# Mutating a minibinder against a Mucilaginibacter DUF4833 protein

The target is a DUF4833 domain-containing protein from Mucilaginibacter.

Target sequence: MHKLLTVLLLVMYLMLAKSSKADNAYRNAASDTLKIAELPTPNGIEMLFYLQRDPNTNTIIYELNWNEDGTLNADDPIHPYWKLYAKQQQCVELSMIQRKFAFGVSAKALAKEKYDIRILSYKKIPLTLMKGTDGKYHIFVTILNKQAILNRVFVRIDGGPVWSPNVKYMELRGTDTLTGKVIAERLKP

Starting minibinder: ELTDEEKEENVEEIMEEVKKLNKKYGVYTKEDLKKIKKKLRKLFLSGQEEKAWPILIKILQKY

Structure prediction before any mutation:
Amino acid sequence: MHKLLTVLLLVMYLMLAKSSKADNAYRNAASDTLKIAELPTPNGIEMLFYLQRDPNTNTIIYELNWNEDGTLNADDPIHPYWKLYAKQQQCVELSMIQRKFAFGVSAKALAKEKYDIRILSYKKIPLTLMKGTDGKYHIFVTILNKQAILNRVFVRIDGGPVWSPNVKYMELRGTDTLTGKVIAERLKP
Amino acid sequence: ELTDEEKEENVEEIMEEVKKLNKKYGVYTKEDLKKIKKKLRKLFLSGQEEKAWPILIKILQKY
Repeated sequence: MHKLLTVLLLVMYLMLAKSSKADNAYRNAASDTLKIAELPTPNGIEMLFYLQRDPNTNTIIYELNWNEDGTLNADDPIHPYWKLYAKQQQCVELSMIQRKFAFGVSAKALAKEKYDIRILSYKKIPLTLMKGTDGKYHIFVTILNKQAILNRVFVRIDGGPVWSPNVKYMELRGTDTLTGKVIAERLKP
Repeated sequence: ELTDEEKEENVEEIMEEVKKLNKKYGVYTKEDLKKIKKKLRKLFLSGQEEKAWPILIKILQKY
């Protein structure tokens, strides 16, 4: 019930934002600095984290990949896919190229139920998939020299030709495991 | 370690997706496509394919 209500509320939010025409001065003229605040916030019990790019609402969801027998897929523990908010939240698989070279992940077992995870386009950032104190899998990452549970990866590109884009920053946002508070760090690529 | 042939195949697969997006959205000239391919080939053949990620994200910006 709560999942259905949450999805319905999110759909209504996106429909209201979408039904405001692209030519609406409130959204178009003032929105360059507000576009990040208007990006949708996906929710899901199986979701580990999501990736967004300014100013695109379409989002990549990273979920646990369970085998049919209810065990985690040890070779491929994370399933990334599109949630296309611009197309009524349609869920679409990544293409092979998108998975292989942009948004896919690698997983390397470190121990039972513990994996080193790398987003293939951001391999410098170590991620750890393991169970937290709540008994659920999370992605653990270092944010501001603190252990955090990852929630969002965000990339801002502003200007530059397509063959040499100007990456302004990448942002990691998560929850500090000690305090429970939201923390974020912007990284210069 | 990938061979040069495998790296070239990866670049061609990426360029096929770029052309598909361009057919749909019409945002890249033929000169843009040449520059994209040239840059990707340089990065992939020199073992720097990790540095291609801003290009790939920008290409997929409309997706």

Nothing here comes from a binding experiment: every structure and every outcome is a prediction.

1. The starting design is the first parent, and this candidate gives it methionine in place of Glu13 and glutamine in place of Asp32. Glu13, in helix 1, rests against target Ile97, and Asp32, in helix 2, against target Trp163. Predicted binding is much weaker, so neither mutation is kept. No reliable bound structure emerges, and the loss cannot be assigned to either position.

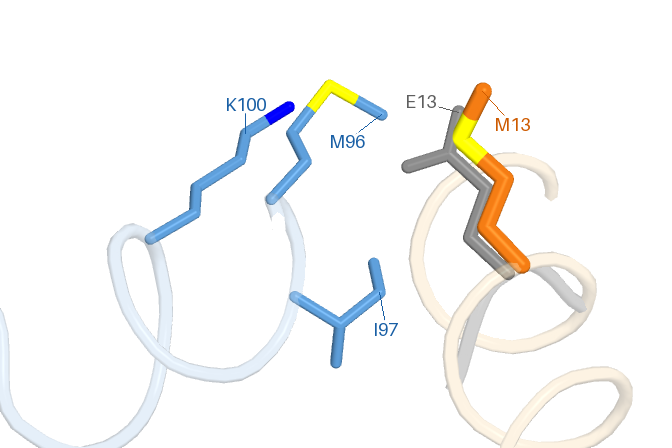
Methionine in place of Glu13, overlaid on the parent's pose near target Met96, Ile97 and Lys100, with the old side chain gray, the new one orange and target residues blue. In every panel, a dashed line is a polar contact in that particular model; the text goes by what most predictions agree on, which may be fewer bonds.

2. Next come alanine in place of Asp32, beside target Trp163, and glutamate in place of Leu60. From helix 3, Leu60 touches target Gln98 and Phe103 and makes a backbone hydrogen bond to target Arg53. The candidate ranks far worse and is dropped. Its position on the target is uncertain, but burying a charge where leucine sat is a plausible cost.

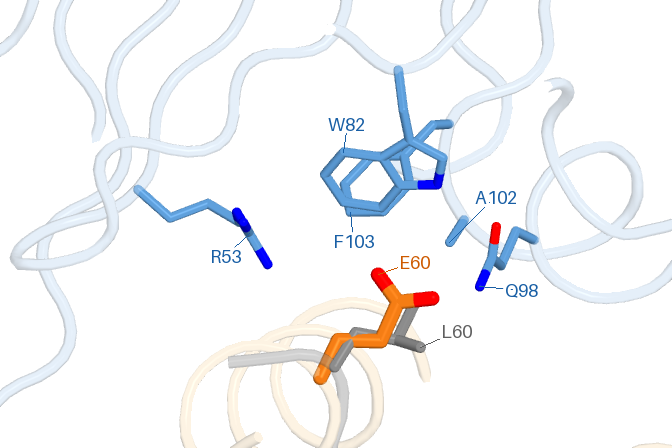
Glutamate in place of Leu60, overlaid on the parent's pose near target Arg53, Gln98 and Phe103.

3. This candidate has asparagine in place of Ile14, a helix 1 residue lying against target Ile97 and Phe101. Predicted binding is far weaker, and the parent stays. There is no dependable complex to inspect, though a polar amide probably makes a poor partner for these hydrophobic side chains.

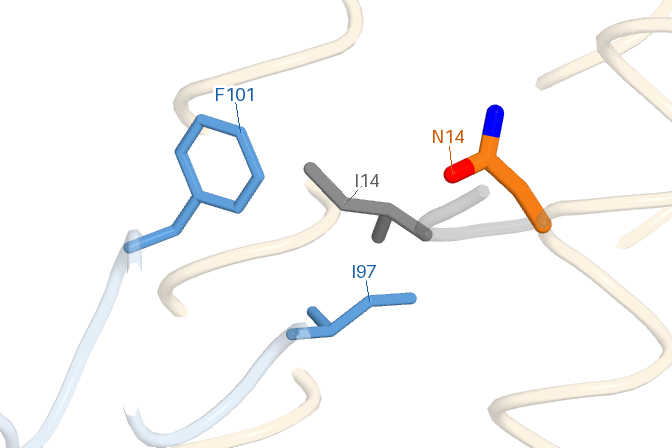
Asparagine in place of Ile14, with target Ile97 and Phe101.

4. In helix 3, arginine goes in place of Ile55, which contacts target Trp163 and Pro165. The candidate ranks worse and is set aside. Its new contacts are uncertain, but the target's two rings likely suit a compact nonpolar side chain better than a long, charged one.

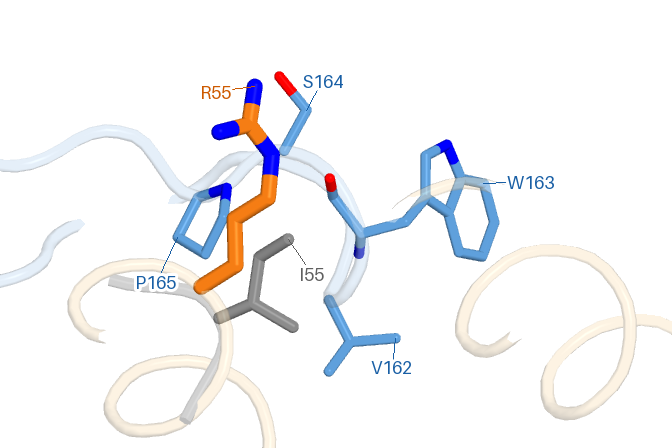
Arginine in place of Ile55, overlaid on the parent's pose near target Trp163 and Pro165.

5. Methionine in place of Asn10, in helix 1, is paired with alanine in place of Leu56, in helix 3. Both original residues touch target Phe101, and Asn10 also hydrogen-bonds to target Lys100. Much weaker predicted binding leaves the parent unchanged. The binder cannot be placed reliably; losing the hydrogen bond, shrinking the leucine or both could be responsible.

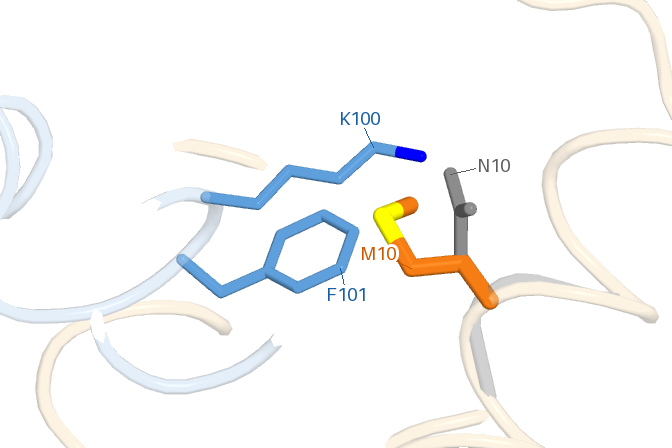
Methionine in place of Asn10, overlaid on the parent's pose near target Lys100 and Phe101.

6. Here the only mutation is histidine in place of Glu13, the neighbor of target Ile97. It ranks far worse and is discarded. The binding geometry is unresolved, but the result shows that position 13 matters on its own. With target Lys100 nearby, the missing negative charge is a reasonable suspect.

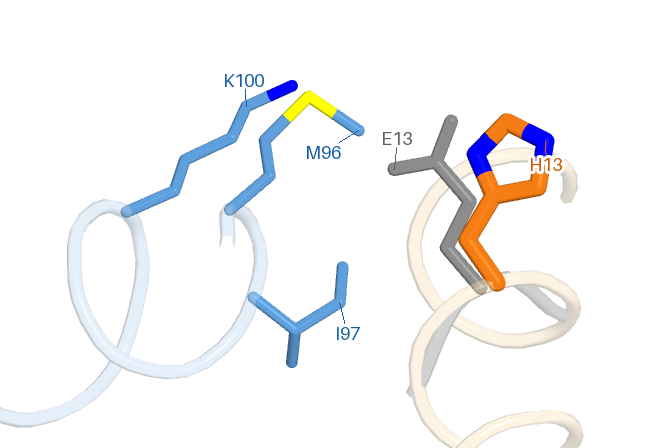
Histidine in place of Glu13, overlaid on the parent's pose near target Ile97 and Lys100.

7. This candidate carries valine in place of Leu56, which leans on target Phe101. Predicted binding is weaker, so leucine remains. No clear bound arrangement appears. Valine is still hydrophobic, but it is shorter and less comfortable in a helix, and either property might matter.

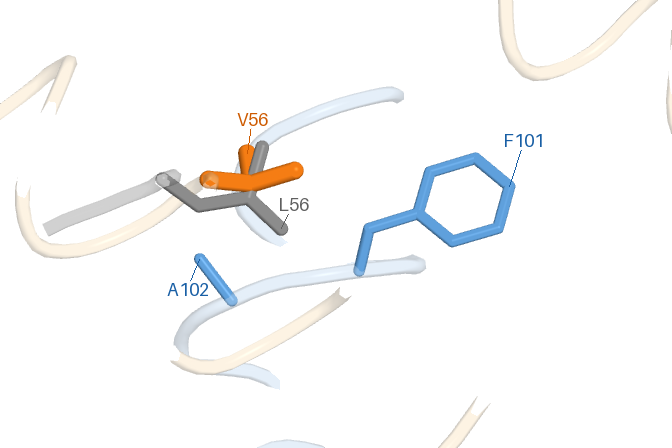
Valine in place of Leu56, overlaid on the parent's pose near target Phe101 and Ala102.

8. Tyrosine in place of Glu13 puts a large aromatic ring at the position touching target Ile97. The candidate ranks far worse and is not kept. Its placement is again unreliable. Methionine, histidine and tyrosine differ in shape but all lack the carboxylate, which suggests that the acid matters more here than added nonpolar surface.

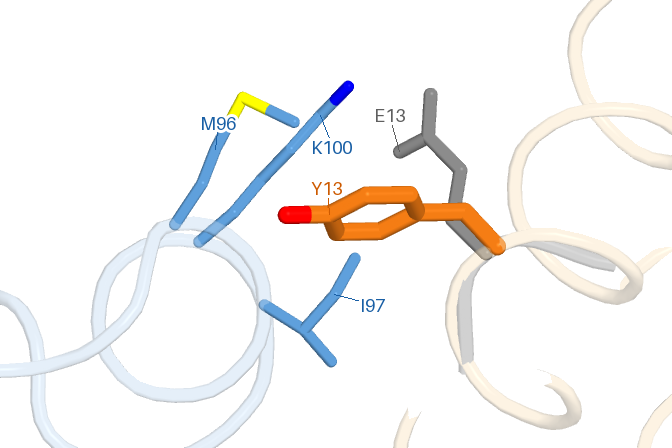
Tyrosine in place of Glu13, overlaid on the parent's pose near target Ile97 and Lys100.

9. Phenylalanine goes in place of Tyr28, in a loop, and tyrosine in place of Ile36, in helix 2. Both original residues contact target Val162. Predicted binding is much weaker, and the parent stands. Without a trustworthy structure, crowding by the new tyrosine and loss of the Tyr28 hydroxyl both remain possible causes.

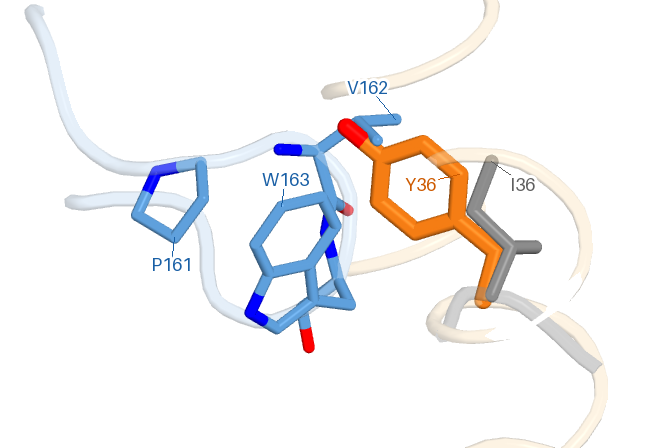
Tyrosine in place of Ile36, overlaid on the parent's pose near target Pro161, Val162 and Trp163.

10. Glutamate in place of Asp32 lengthens the helix 2 side chain that meets target Trp163. Predicted binding is much stronger, and this candidate becomes the parent. Glu32 still lies against Trp163, while contacts shift elsewhere. Binder Glu13 gains a salt bridge to target Lys100, and binder Leu60 gains contact with target Ile97 and a backbone hydrogen bond to target Gln98. In exchange, binder Asn10 and Glu17 lose their hydrogen bonds to target Lys100 and Gln98, respectively, and binder Ile14 leaves target Ile97. The extra reach may let the binder settle differently, although the local contact alone does not explain so large a gain.

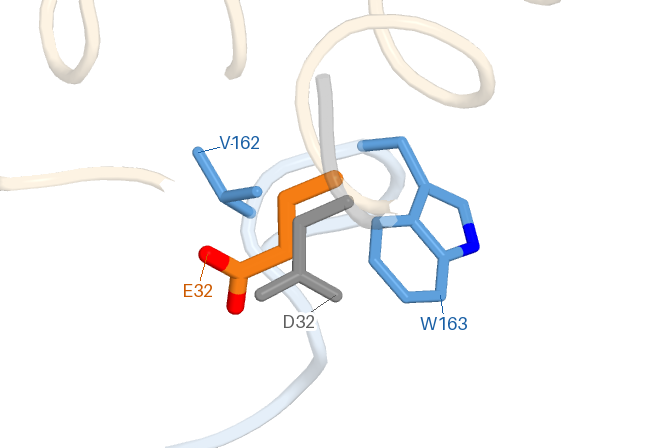
Glutamate in place of Asp32, with target Val162 and Trp163.

11. The new parent receives serine in place of Tyr25, in helix 1, and alanine in place of Leu56. Tyr25 only grazes target Lys87, and Leu56 now just brushes target Phe101 and Ala102. The candidate ranks far worse, so both mutations are dropped. No convincing complex forms, and such light contacts hardly account for that. One or both residues may help support the binder's own fold.

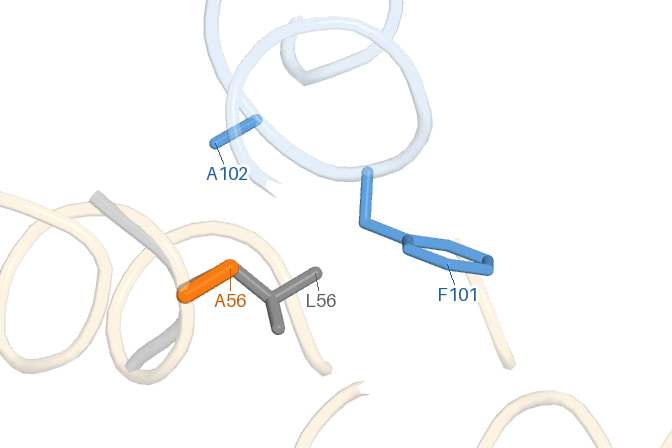
Alanine in place of Leu56, with target Phe101 and Ala102.

12. This candidate combines lysine in place of Tyr28 with valine in place of Ile57. Tyr28 covers target Val162, while Ile57, in helix 3, sits among target Phe103, Val155 and Ile157. Predicted binding is far weaker, and the parent is retained. The new contacts cannot be read with confidence. Both mutations plausibly reduce hydrophobic packing, but their effects are not separated.

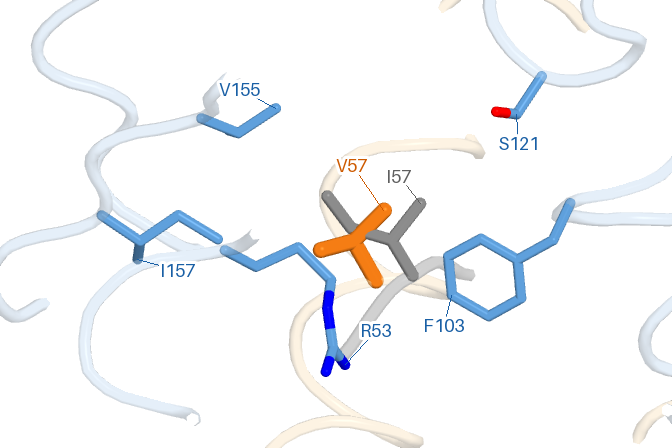
Valine in place of Ile57, overlaid on the parent's pose near target Phe103, Val155 and Ile157.

13. Arginine in place of Lys39, in helix 2, comes with tyrosine in place of Leu60. Lys39 skims target Trp163, whereas Leu60 fits against target Ile97 and Ala102 and makes a backbone hydrogen bond to target Gln98. The pair ranks far worse and is left behind. Its bound position is unclear. Tyrosine may be too bulky for the leucine's space, though the arginine could also contribute.

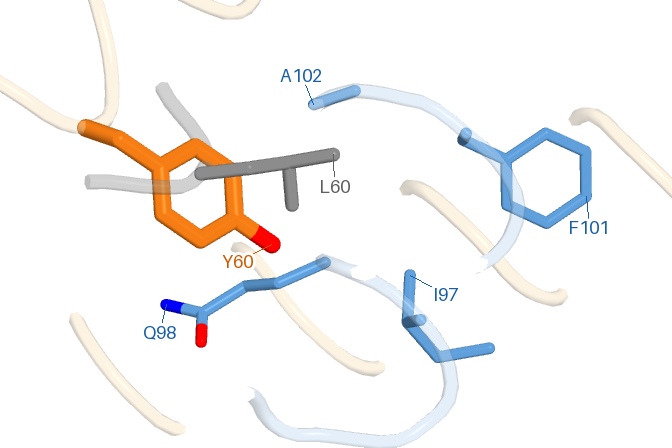
Tyrosine in place of Leu60, overlaid on the parent's pose near target Ile97, Gln98, Phe101 and Ala102.

14. Now isoleucine goes in place of Glu17 and valine in place of Lys58. Glu17, in helix 1, hydrogen-bonds to target Ser95 and touches target Ile97; Lys58, in helix 3, lies along target Val162 and Pro165. Predicted binding is weaker, so neither is carried forward. Ile17 keeps the Ile97 contact without the hydrogen bond, and Val58 meets target Arg53 and Pro165. Binder Asn10 regains its hydrogen bond to target Lys100, and binder Phe44 contacts target Phe101. However, binder Glu13 loses its salt bridge and binder Lys24 approaches the like-charged target Lys87. These polar costs may outweigh the gains.

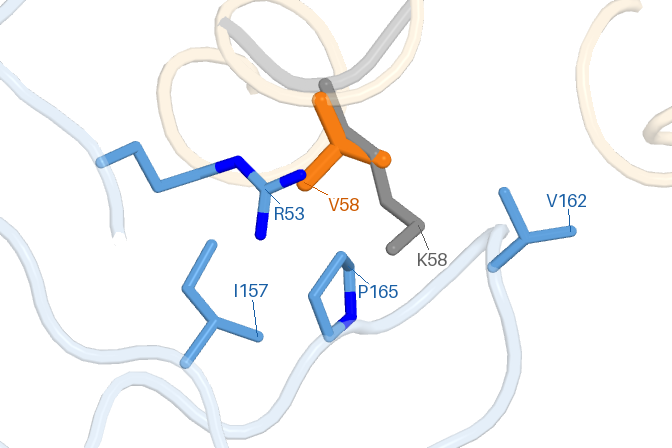
Valine in place of Lys58, with target Arg53, Ile157, Val162 and Pro165.

15. Helix 3 receives lysine in place of Glu49 and glutamine in place of Lys58. Glu49 has no consistent target contact, while Lys58 rests on target Val162 and Pro165. The candidate ranks better, and both mutations are kept. Lys49 also finds no lasting partner, and Gln58 only brushes target Arg53, Ile157, Val162 and Pro165, so the contacts do not explain the gain. Removing a positive charge near Arg53 might help, but neither mutation is tested alone.

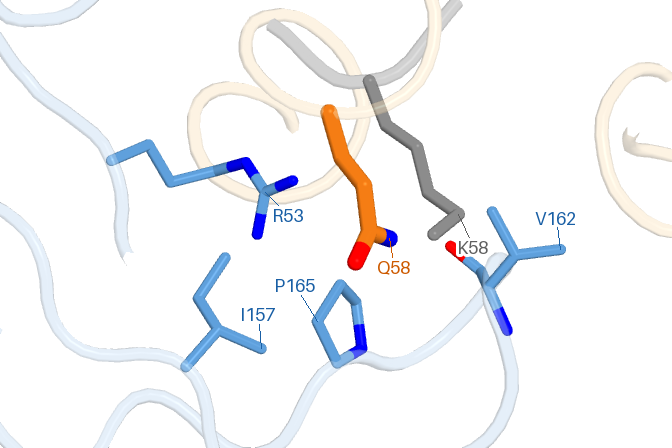
Glutamine in place of Lys58, with target Arg53, Ile157, Val162 and Pro165.

The best design overall is candidate 15, which carries Glu32, Lys49 and Gln58. Its predicted binding is much stronger than the starting design's, and its interface is modelled with confidence.

Final sequence: ELTDEEKEENVEEIMEEVKKLNKKYGVYTKEELKKIKKKLRKLFLSGQKEKAWPILIQILQKY

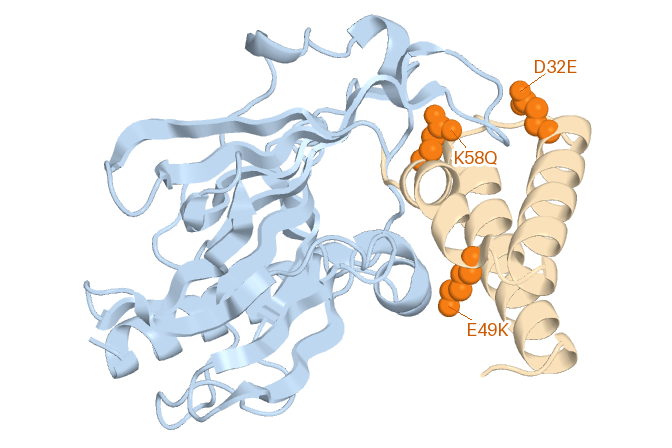
The whole final complex, with the target pale blue, the binder pale orange and the side chains that differ from the start as orange spheres.

The predictions favor a binder that brings hydrophobic side chains to the target's nonpolar patches. In helix 3, Trp53 lies against target Tyr122, Val155, Val167 and their neighbors, and Pro54 against target Pro165 and Val167, though neither is varied here. Binder Ile57 meets target Phe103 and Val155, Leu60 meets target Ile97 and Ala102, and Ile14 meets target Phe101. The target loop bearing Val162, Trp163 and Pro165 is held by binder Tyr28, Ile36 and Ile55, together with Glu32, Lys35 and Lys39.

Among the binder's polar positions, the predictions favor glutamate over aspartate at 32, and glutamate at 13, facing target Lys100. Evidence from paired mutations also supports keeping Glu17 for its hydrogen bond to target Ser95, and combining Gln58 with Lys49. The clearest things to avoid are replacing the acid at 13 with a ring, putting polar or charged side chains at 14 or 55, and shortening Leu56. Charge or bulk at 60, a smaller residue at 57, a larger one at 36 and replacements for Tyr28 also look unfavorable, although each appears only alongside another mutation.